The target is a DUF3558 domain-containing protein from Actinophytocola, possibly a single domain of it: MLFGNNGASSSAISAPERLSDYVQYGDASVFDEDDRGQENADRQRDWDSRSTQRLAAAYDDAGALVRTYSDDSVENRFALEAVRAPSPNLYAPYSDAEYLRLDRPVEEVRVFGEVSCSINNTSPDLSAVVACQRGDEELTVRITRVGGDLLQDPEQVAELVDIAWRELS

The starting design is an 84-residue minibinder: SDIEKMVKAVKEFLNQGQISLSQYYKLMKALKEEGDPDELFEIGIEIAKNAEDPEEFYLDLLNLAYDLGEDEAWDEISKKLDEL

Modelled complex:
């Protein structure tokens, strides 16, 4: 029984109001009384809601959450993804950096404590965080869709994963 | 230049049918800082409409157009989202 006797495993995951200096995208403090800003927020909330349903479905209707966060300027944004299930470890496919004329492989994984981050190095001077995650047999917390200055700061993104982990575990 | 290298890499991935979100974000960040806003949104919209899942790219572009105050780009991108 995928959900009958596992109310906790199928129970909702409540989005933290705040992760460090980041608030939920579309919070009134981000887009006050601006028609375009409000439409941005509404569209993102709808996408987050649909993505939550898709994430839950991919894990046999486990409790799930997808929620977008941003700072006050909306420049630095990311998606928090959480699901009451384990997920595969991150890995980086092999690439021949010399053939591709890169200083580093196209993708690599860096570890910050219990958080693993996948990094794309297609432009050697502009490495980019793809995702960071932490998980155990009962919960996975991942940050994806990283934008702005966070794009080049995997340690900060990993810290946000740890903050979310402590809130949700 | 770093922008030219990134644009070349994007074209190579588009010829293979996809670009990753991280590559998109890197390109958009570079174009925002060093490029022309018209070029930024022309390239961004081209990437989005060729993506397997265009909605997430258009949402990012909508936010960027709002942040930069590019109302005409915002209106065009909003229309693209409505057409999905």
């Amino acid at each position: 029984m995928l959900f009958g006797n596992n109310g906790a495993s199928s129970s909702a995951i409540s989005a933290p109001e705040r992760l460090s200096d980041y608030v939920q995208y579309g919070d009134a403090s981000v887009f006050d009384e601006d028609d375009r800003g409000q439409e941005n927020a509404d569209r993102q909330r709808d996408w987050d809601s649909r993505s939550t349903q898709r994430l839950a479905a991919a894990y046999d209707d486990a409790g799930a959450l997808v929620r977008t966060y941003s700072d006050d300027s909306v420049e630095n944004r990311f998606a928090l993804e959480a699901v009451r299930a384990p997920s595969p470890n991150l890995y980086a496919p092999y690439s021949d950096a010399e053939y591709l004329r890169l200083d580093r492989p196209v993708e690599e994984v860096r570890v910050f404590g219990e958080v693993s981050c996948s990094i794309n190095n297609t432009s050697p001077d502009l490495s980019a965080v793809v995702a960071c995650q932490r998980g155990d047999e009962e919960l996975t917390v991942r940050i994806t869709r990283v934008g702005g200055d966070l794009l080049q700061d995997p340690e900060q993104v990993a810290e946000l994963v740890d903050i979310a982990w402590r809130e949700l575990s | 230049s770093d922008i030219e290298k990134m644009v070349k890499a994007v074209k190579e991935f588009l010829n293979q049918g996809q670009i990753s979100l991280s590559q998109y974000y890197k390109l958009m960040k570079a174009l925002k800082e060093e490029g022309d806003p018209d070029e930024l949104f022309e390239i961004g919209i081209e990437i989005a409409k060729n993506a397997e899942d265009p909605e997430e790219f258009y949402l990012d572009l909508l936010n960027l157009a709002y942040d930069l105050g590019e109302d005409e780009a915002w209106d065009e991108i909003s229309k693209k989202l409505d057409e999905l």

The site includes a target helix carrying Arg36, Glu39, Asn40, Arg43 and Trp47, with Arg77, Arg145 and Asp149 nearby. All structures and effects on binding are computed, not measured. Each design modifies the reference, the best design so far, and is compared with it.

The first design, p.Leu59Val/p.Asp82Leu, alters a leucine lying against target Arg43 and Trp47 and an aspartate salt-bridged to Arg43. Predicted affinity falls sharply. Val59 retains only Trp47, and Leu82 merely grazes Arg43, so weaker engagement of that arginine is a plausible cause.

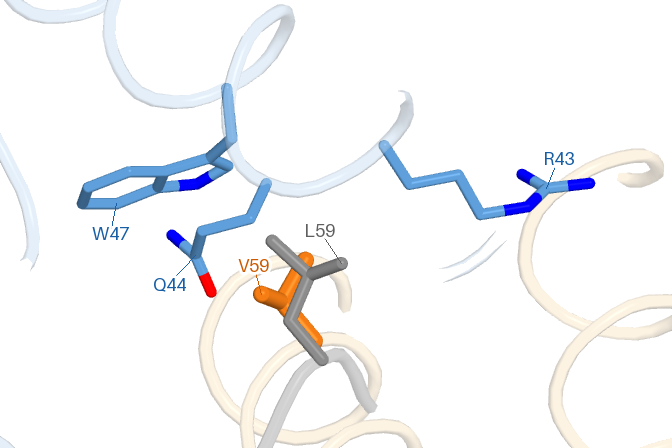
The p.Leu59Val site with target Arg43, Gln44 and Trp47, showing the old side chain in gray, the new in orange and the target in blue. Only one of the repeated predictions is pictured each time, with dashes for its possible hydrogen bonds; the text counts only contacts that most of the models share.

In p.Trp74Tyr, the original indole rests on target Arg36 and Glu39 and hydrogen-bonds to Asn40. The computed verdict is unfavorable. Tyrosine hydrogen-bonds to Glu39 and the Arg36 backbone, but these bonds apparently cannot replace the larger ring and its link to Asn40.

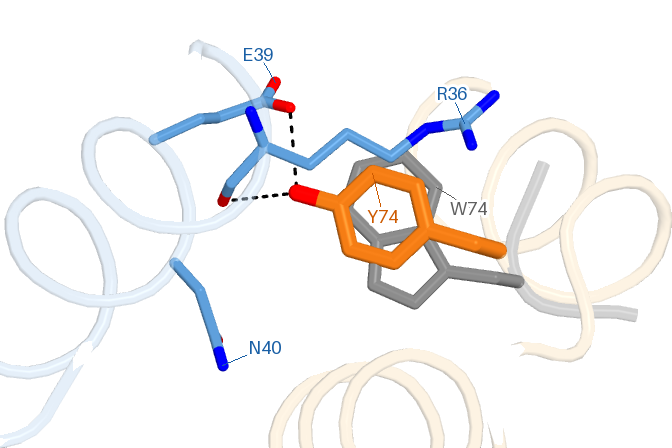
The p.Trp74Tyr site with target Arg36, Glu39 and Asn40.

The pair p.Asp75Glu/p.Leu81Ile changes a salt-bridge partner of target Arg36 and a leucine touching Arg43. It is likely neutral for binding, and the reference stands. Both contacts persist, as expected when charge and hydrophobic character are conserved.

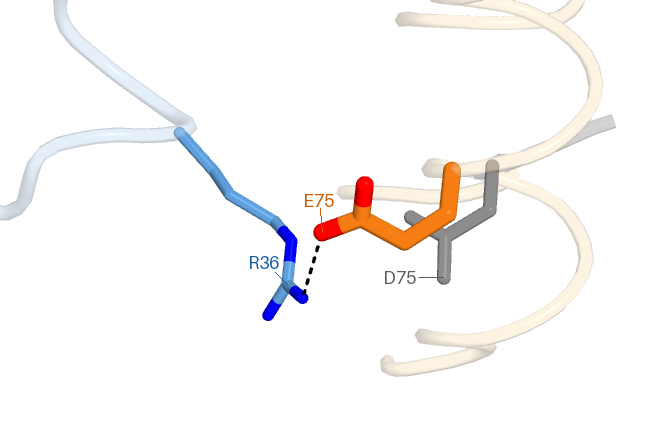
The p.Asp75Glu site with target Arg36.

Next, p.Lys29Glu/p.Asp71Phe replaces residues salt-bridged to target Asp149 and Arg36, respectively. The modelled result is a severe impairment. No reliable pose emerges. Charge reversal near Asp149 and loss of an acid at Arg36 could each contribute.

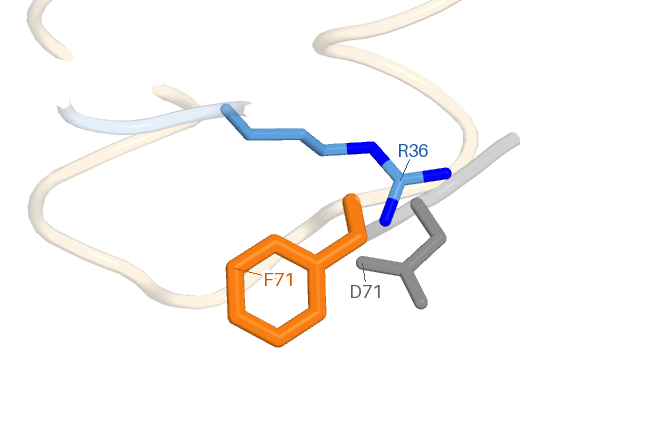
The p.Asp71Phe site with target Arg36, with the variant laid onto the earlier design's pose.

Where p.Asp75Glu is made alone, lengthening the acid paired with target Arg36, predicted affinity is preserved and the reference is unchanged. Glu75 keeps the salt bridge and also lies against the arginine, suggesting that either acid serves here.

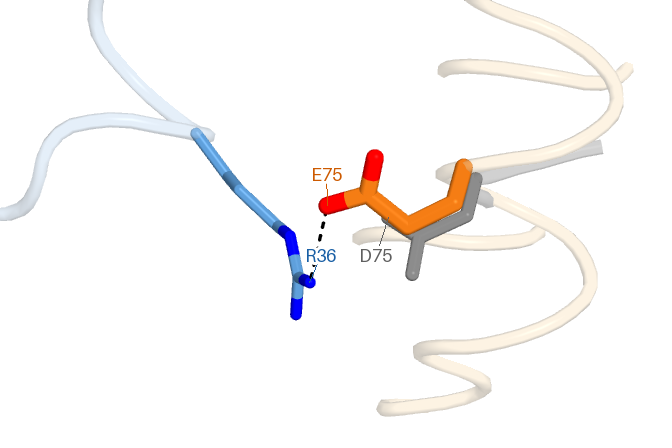
The lone p.Asp75Glu substitution with target Arg36.

For p.Lys29Pro, which removes the lysine paired with target Asp149, the predicted effect is unfavorable. Proline makes no stable target contact. The lost charge pair may be responsible, and proline could also distort the binder's second helix.

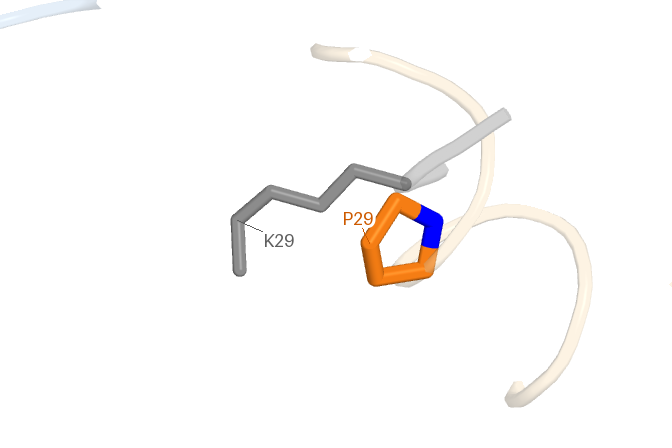
The p.Lys29Pro site, with the old binder laid onto the new pose and no target residue close enough to draw.

The design p.Asp53Glu/p.Asp60Arg changes a loop residue without steady target contact and an aspartate salt-bridged to target Arg77. It is predicted to benefit binding and becomes the reference. Glu53 remains uninvolved, while Arg60 hydrogen-bonds to target Gln44, and binder Gln16 now meets target Arg145. These contacts may outweigh placing Arg60 near the like-charged Arg77, although neither substitution is tested alone.

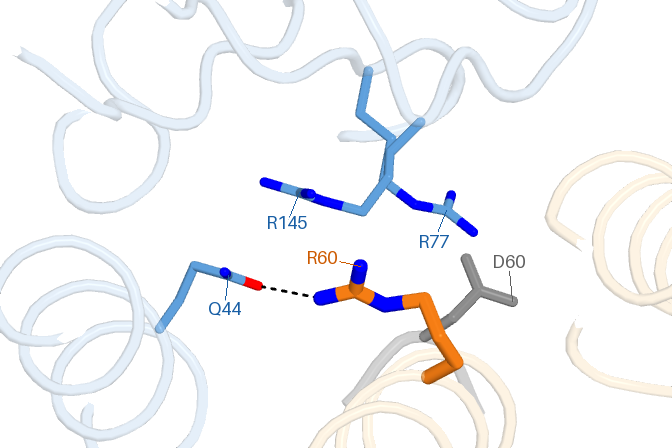
The p.Asp60Arg site with target Gln44, Arg77 and Arg145.

In this reference, binder Glu12 pairs with target Arg77 and contacts Gly147 and the Gly148 backbone, while binder Glu56 rests on Trp47 and pairs with Arg145. Substituting both, p.Glu12Ser/p.Glu56Gly, gives a large predicted impairment. Serine and glycine only brush the target, and binder Glu55 loses its salt bridge to Arg50. Stripping acids from this arginine-rich surface probably explains the loss.

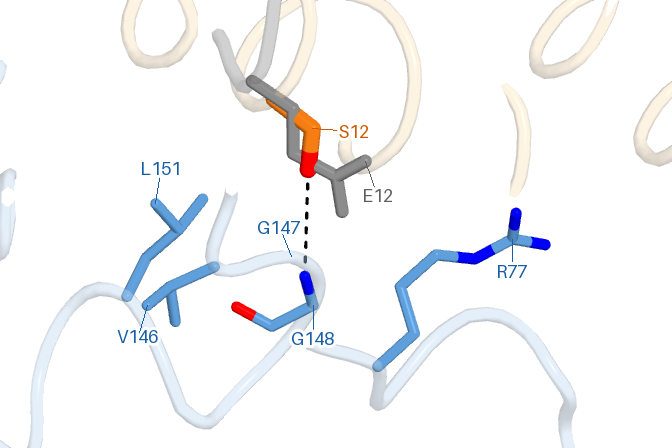
The p.Glu12Ser site with target Arg77, Val146, Gly147, Gly148 and Leu151.

With p.Lys26Leu, at a position lacking steady target contact, modelled affinity slips. Leucine reaches target Leu126, Ala128 and Leu151, but the pose shifts. Binder Lys8, Lys11 and Glu12 lose contacts with Asp149, Leu126 and Gly147, respectively, so the new hydrophobic patch seems to compete with the first helix.

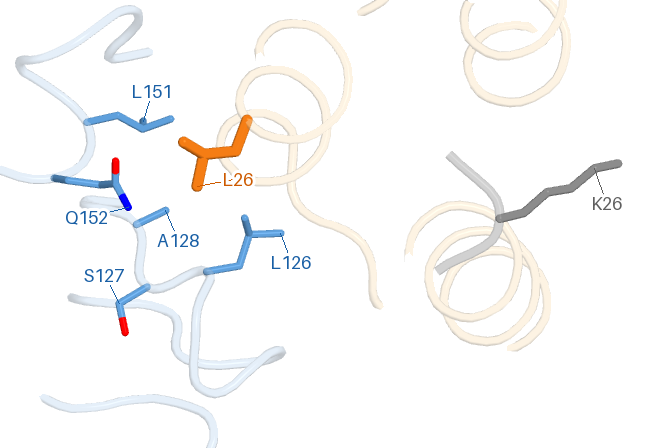
The p.Lys26Leu site with target Leu126, Ala128 and Leu151, with the old binder laid onto the new pose.

The tyrosine in p.Tyr66Phe lies against target Phe31, Asp34, Arg36, Gly37 and Asn40 and hydrogen-bonds to Asp34. The computed verdict is unfavorable. Phenylalanine keeps the same packing without the hydrogen bond, which points to the hydroxyl as the useful feature lost.

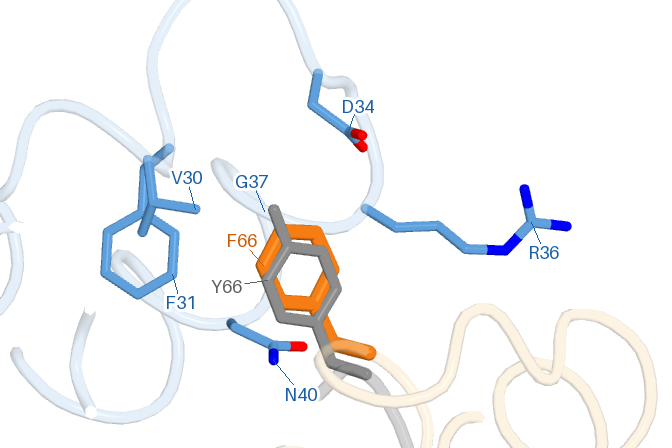
The p.Tyr66Phe site with target Phe31, Asp34, Arg36, Gly37 and Asn40.

The substitution p.Leu21Phe enlarges a residue that now touches target Thr122. It is likely detrimental to binding. Phe21 finds no lasting contact, and binder Asn15 leaves target Leu151. The ring may fit poorly, and a new salt bridge between binder Asp67 and target Arg77 does not appear to compensate.

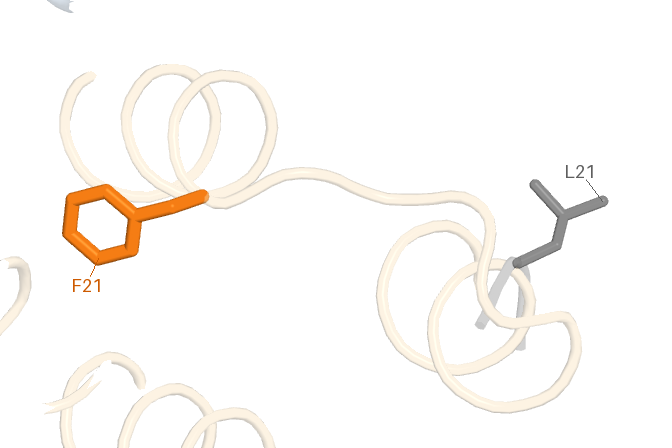
The p.Leu21Phe site, with the old binder laid onto the new pose and no target residue close enough to draw.

In p.Asp82Phe, the original acid pairs with target Arg43 while sitting near the like-charged Glu39. The modelled impairment is severe. The complex has no dependable pose. Both designs with a hydrophobic residue here fare very poorly, suggesting that the salt bridge outweighs the nearby repulsion.

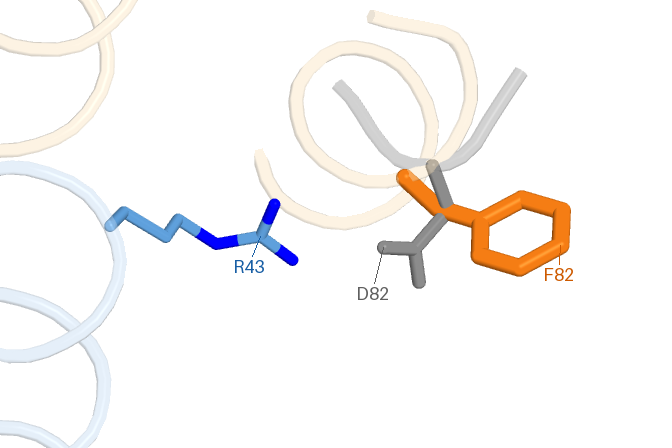
The p.Asp82Phe site with target Arg43, with the variant laid onto the earlier design's pose.

Where p.Glu12Tyr/p.Ser78Thr replaces the partner of target Arg77 and a serine hydrogen-bonded to Glu39 and Arg43, predicted affinity declines. The pose moves, Tyr12 has no steady partner, and Thr78 hardly reaches the target. Lost polar contacts at either position could account for this.

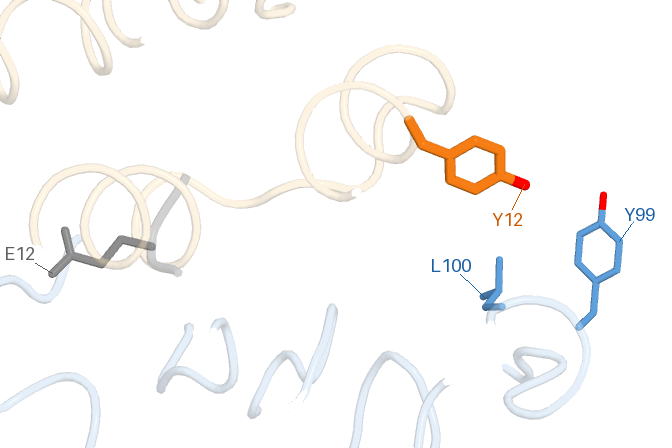
The p.Glu12Tyr site with target Tyr99 and Leu100, with the old binder laid onto the new pose.

For p.Asp67Ile, which removes an acid close to target Glu75, the computed verdict is favorable, and this design becomes the reference. Ile67 packs against target Val74, while binder Lys5 and Arg60 gain contacts with target Glu75 and Arg145, respectively. Exchanging charge repulsion for a hydrophobic contact is the likely reason.

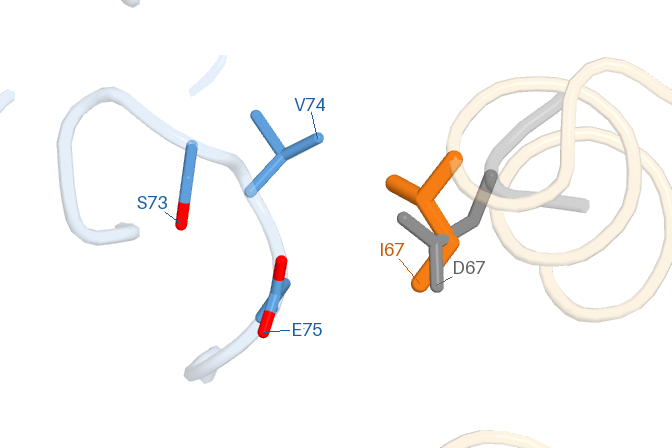
The p.Asp67Ile site with target Ser73, Val74 and Glu75.

The pair p.Leu14His/p.Leu59Val changes one leucine touching target Leu126 and another touching Arg43 and Trp47. It is predicted to be strongly detrimental. His14 meets target Thr122 instead, Val59 only skims Gln44, and binder Arg60 loses its packing on Arg145. Hydrophobic contact appears to suffer at both sites.

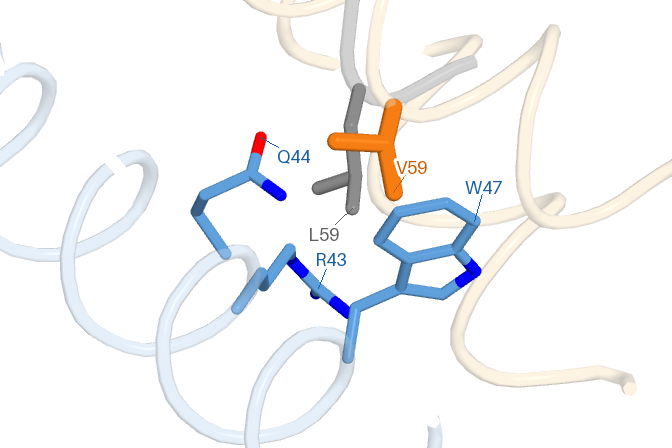
The p.Leu59Val site in the double substitution, with target Arg43, Gln44 and Trp47.

On its own, p.Leu59Val, again shortening the residue against target Arg43 and Trp47, is a probable impairment. Valine scarcely reaches Gln44, and binder Leu14 loses contact with target Leu126. Valine seems too short here, and the larger predicted loss in the preceding design suggests that His14 adds its own penalty.

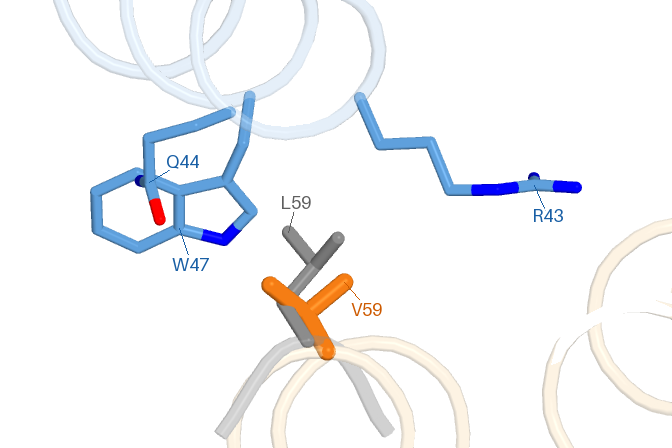
The lone p.Leu59Val substitution with target Arg43, Gln44 and Trp47.

The best design carries p.Asp53Glu/p.Asp60Arg/p.Asp67Ile. It has a confidently modelled interface and is predicted to bind far better than the start.

Its sequence is: SDIEKMVKAVKEFLNQGQISLSQYYKLMKALKEEGDPDELFEIGIEIAKNAEEPEEFYLRLLNLAYILGEDEAWDEISKKLDEL

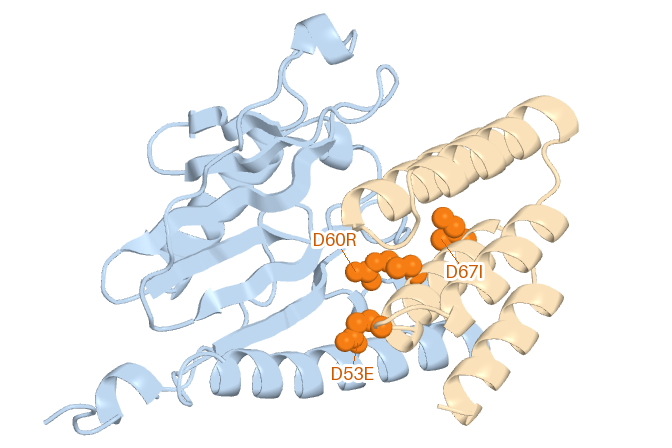
The final complex, with the target in pale blue, the binder in pale orange and side chains that differ from the start as orange spheres.

The predictions favor a binder that meets the target's arginines with acids. Asp82 facing target Arg43 has the clearest support, and binder position 75 accepts Asp or Glu against Arg36. Binder Glu12, Glu56 and Asp71 also appear worth keeping, although each is changed only in combination. Acids do not suit every position: isoleucine is preferred at binder position 67, beside target Val74 and Glu75, and Arg60 is favored together with Glu53.

Along the target helix, the models favor leucine's reach at binder position 59, tyrosine's hydroxyl at 66 and tryptophan at 74, while 81 appears to tolerate Leu or Ile. They argue against hydrophobic residues at 82, proline at 29, phenylalanine at 21, and a leucine at 26 that seems to displace the binder's first helix.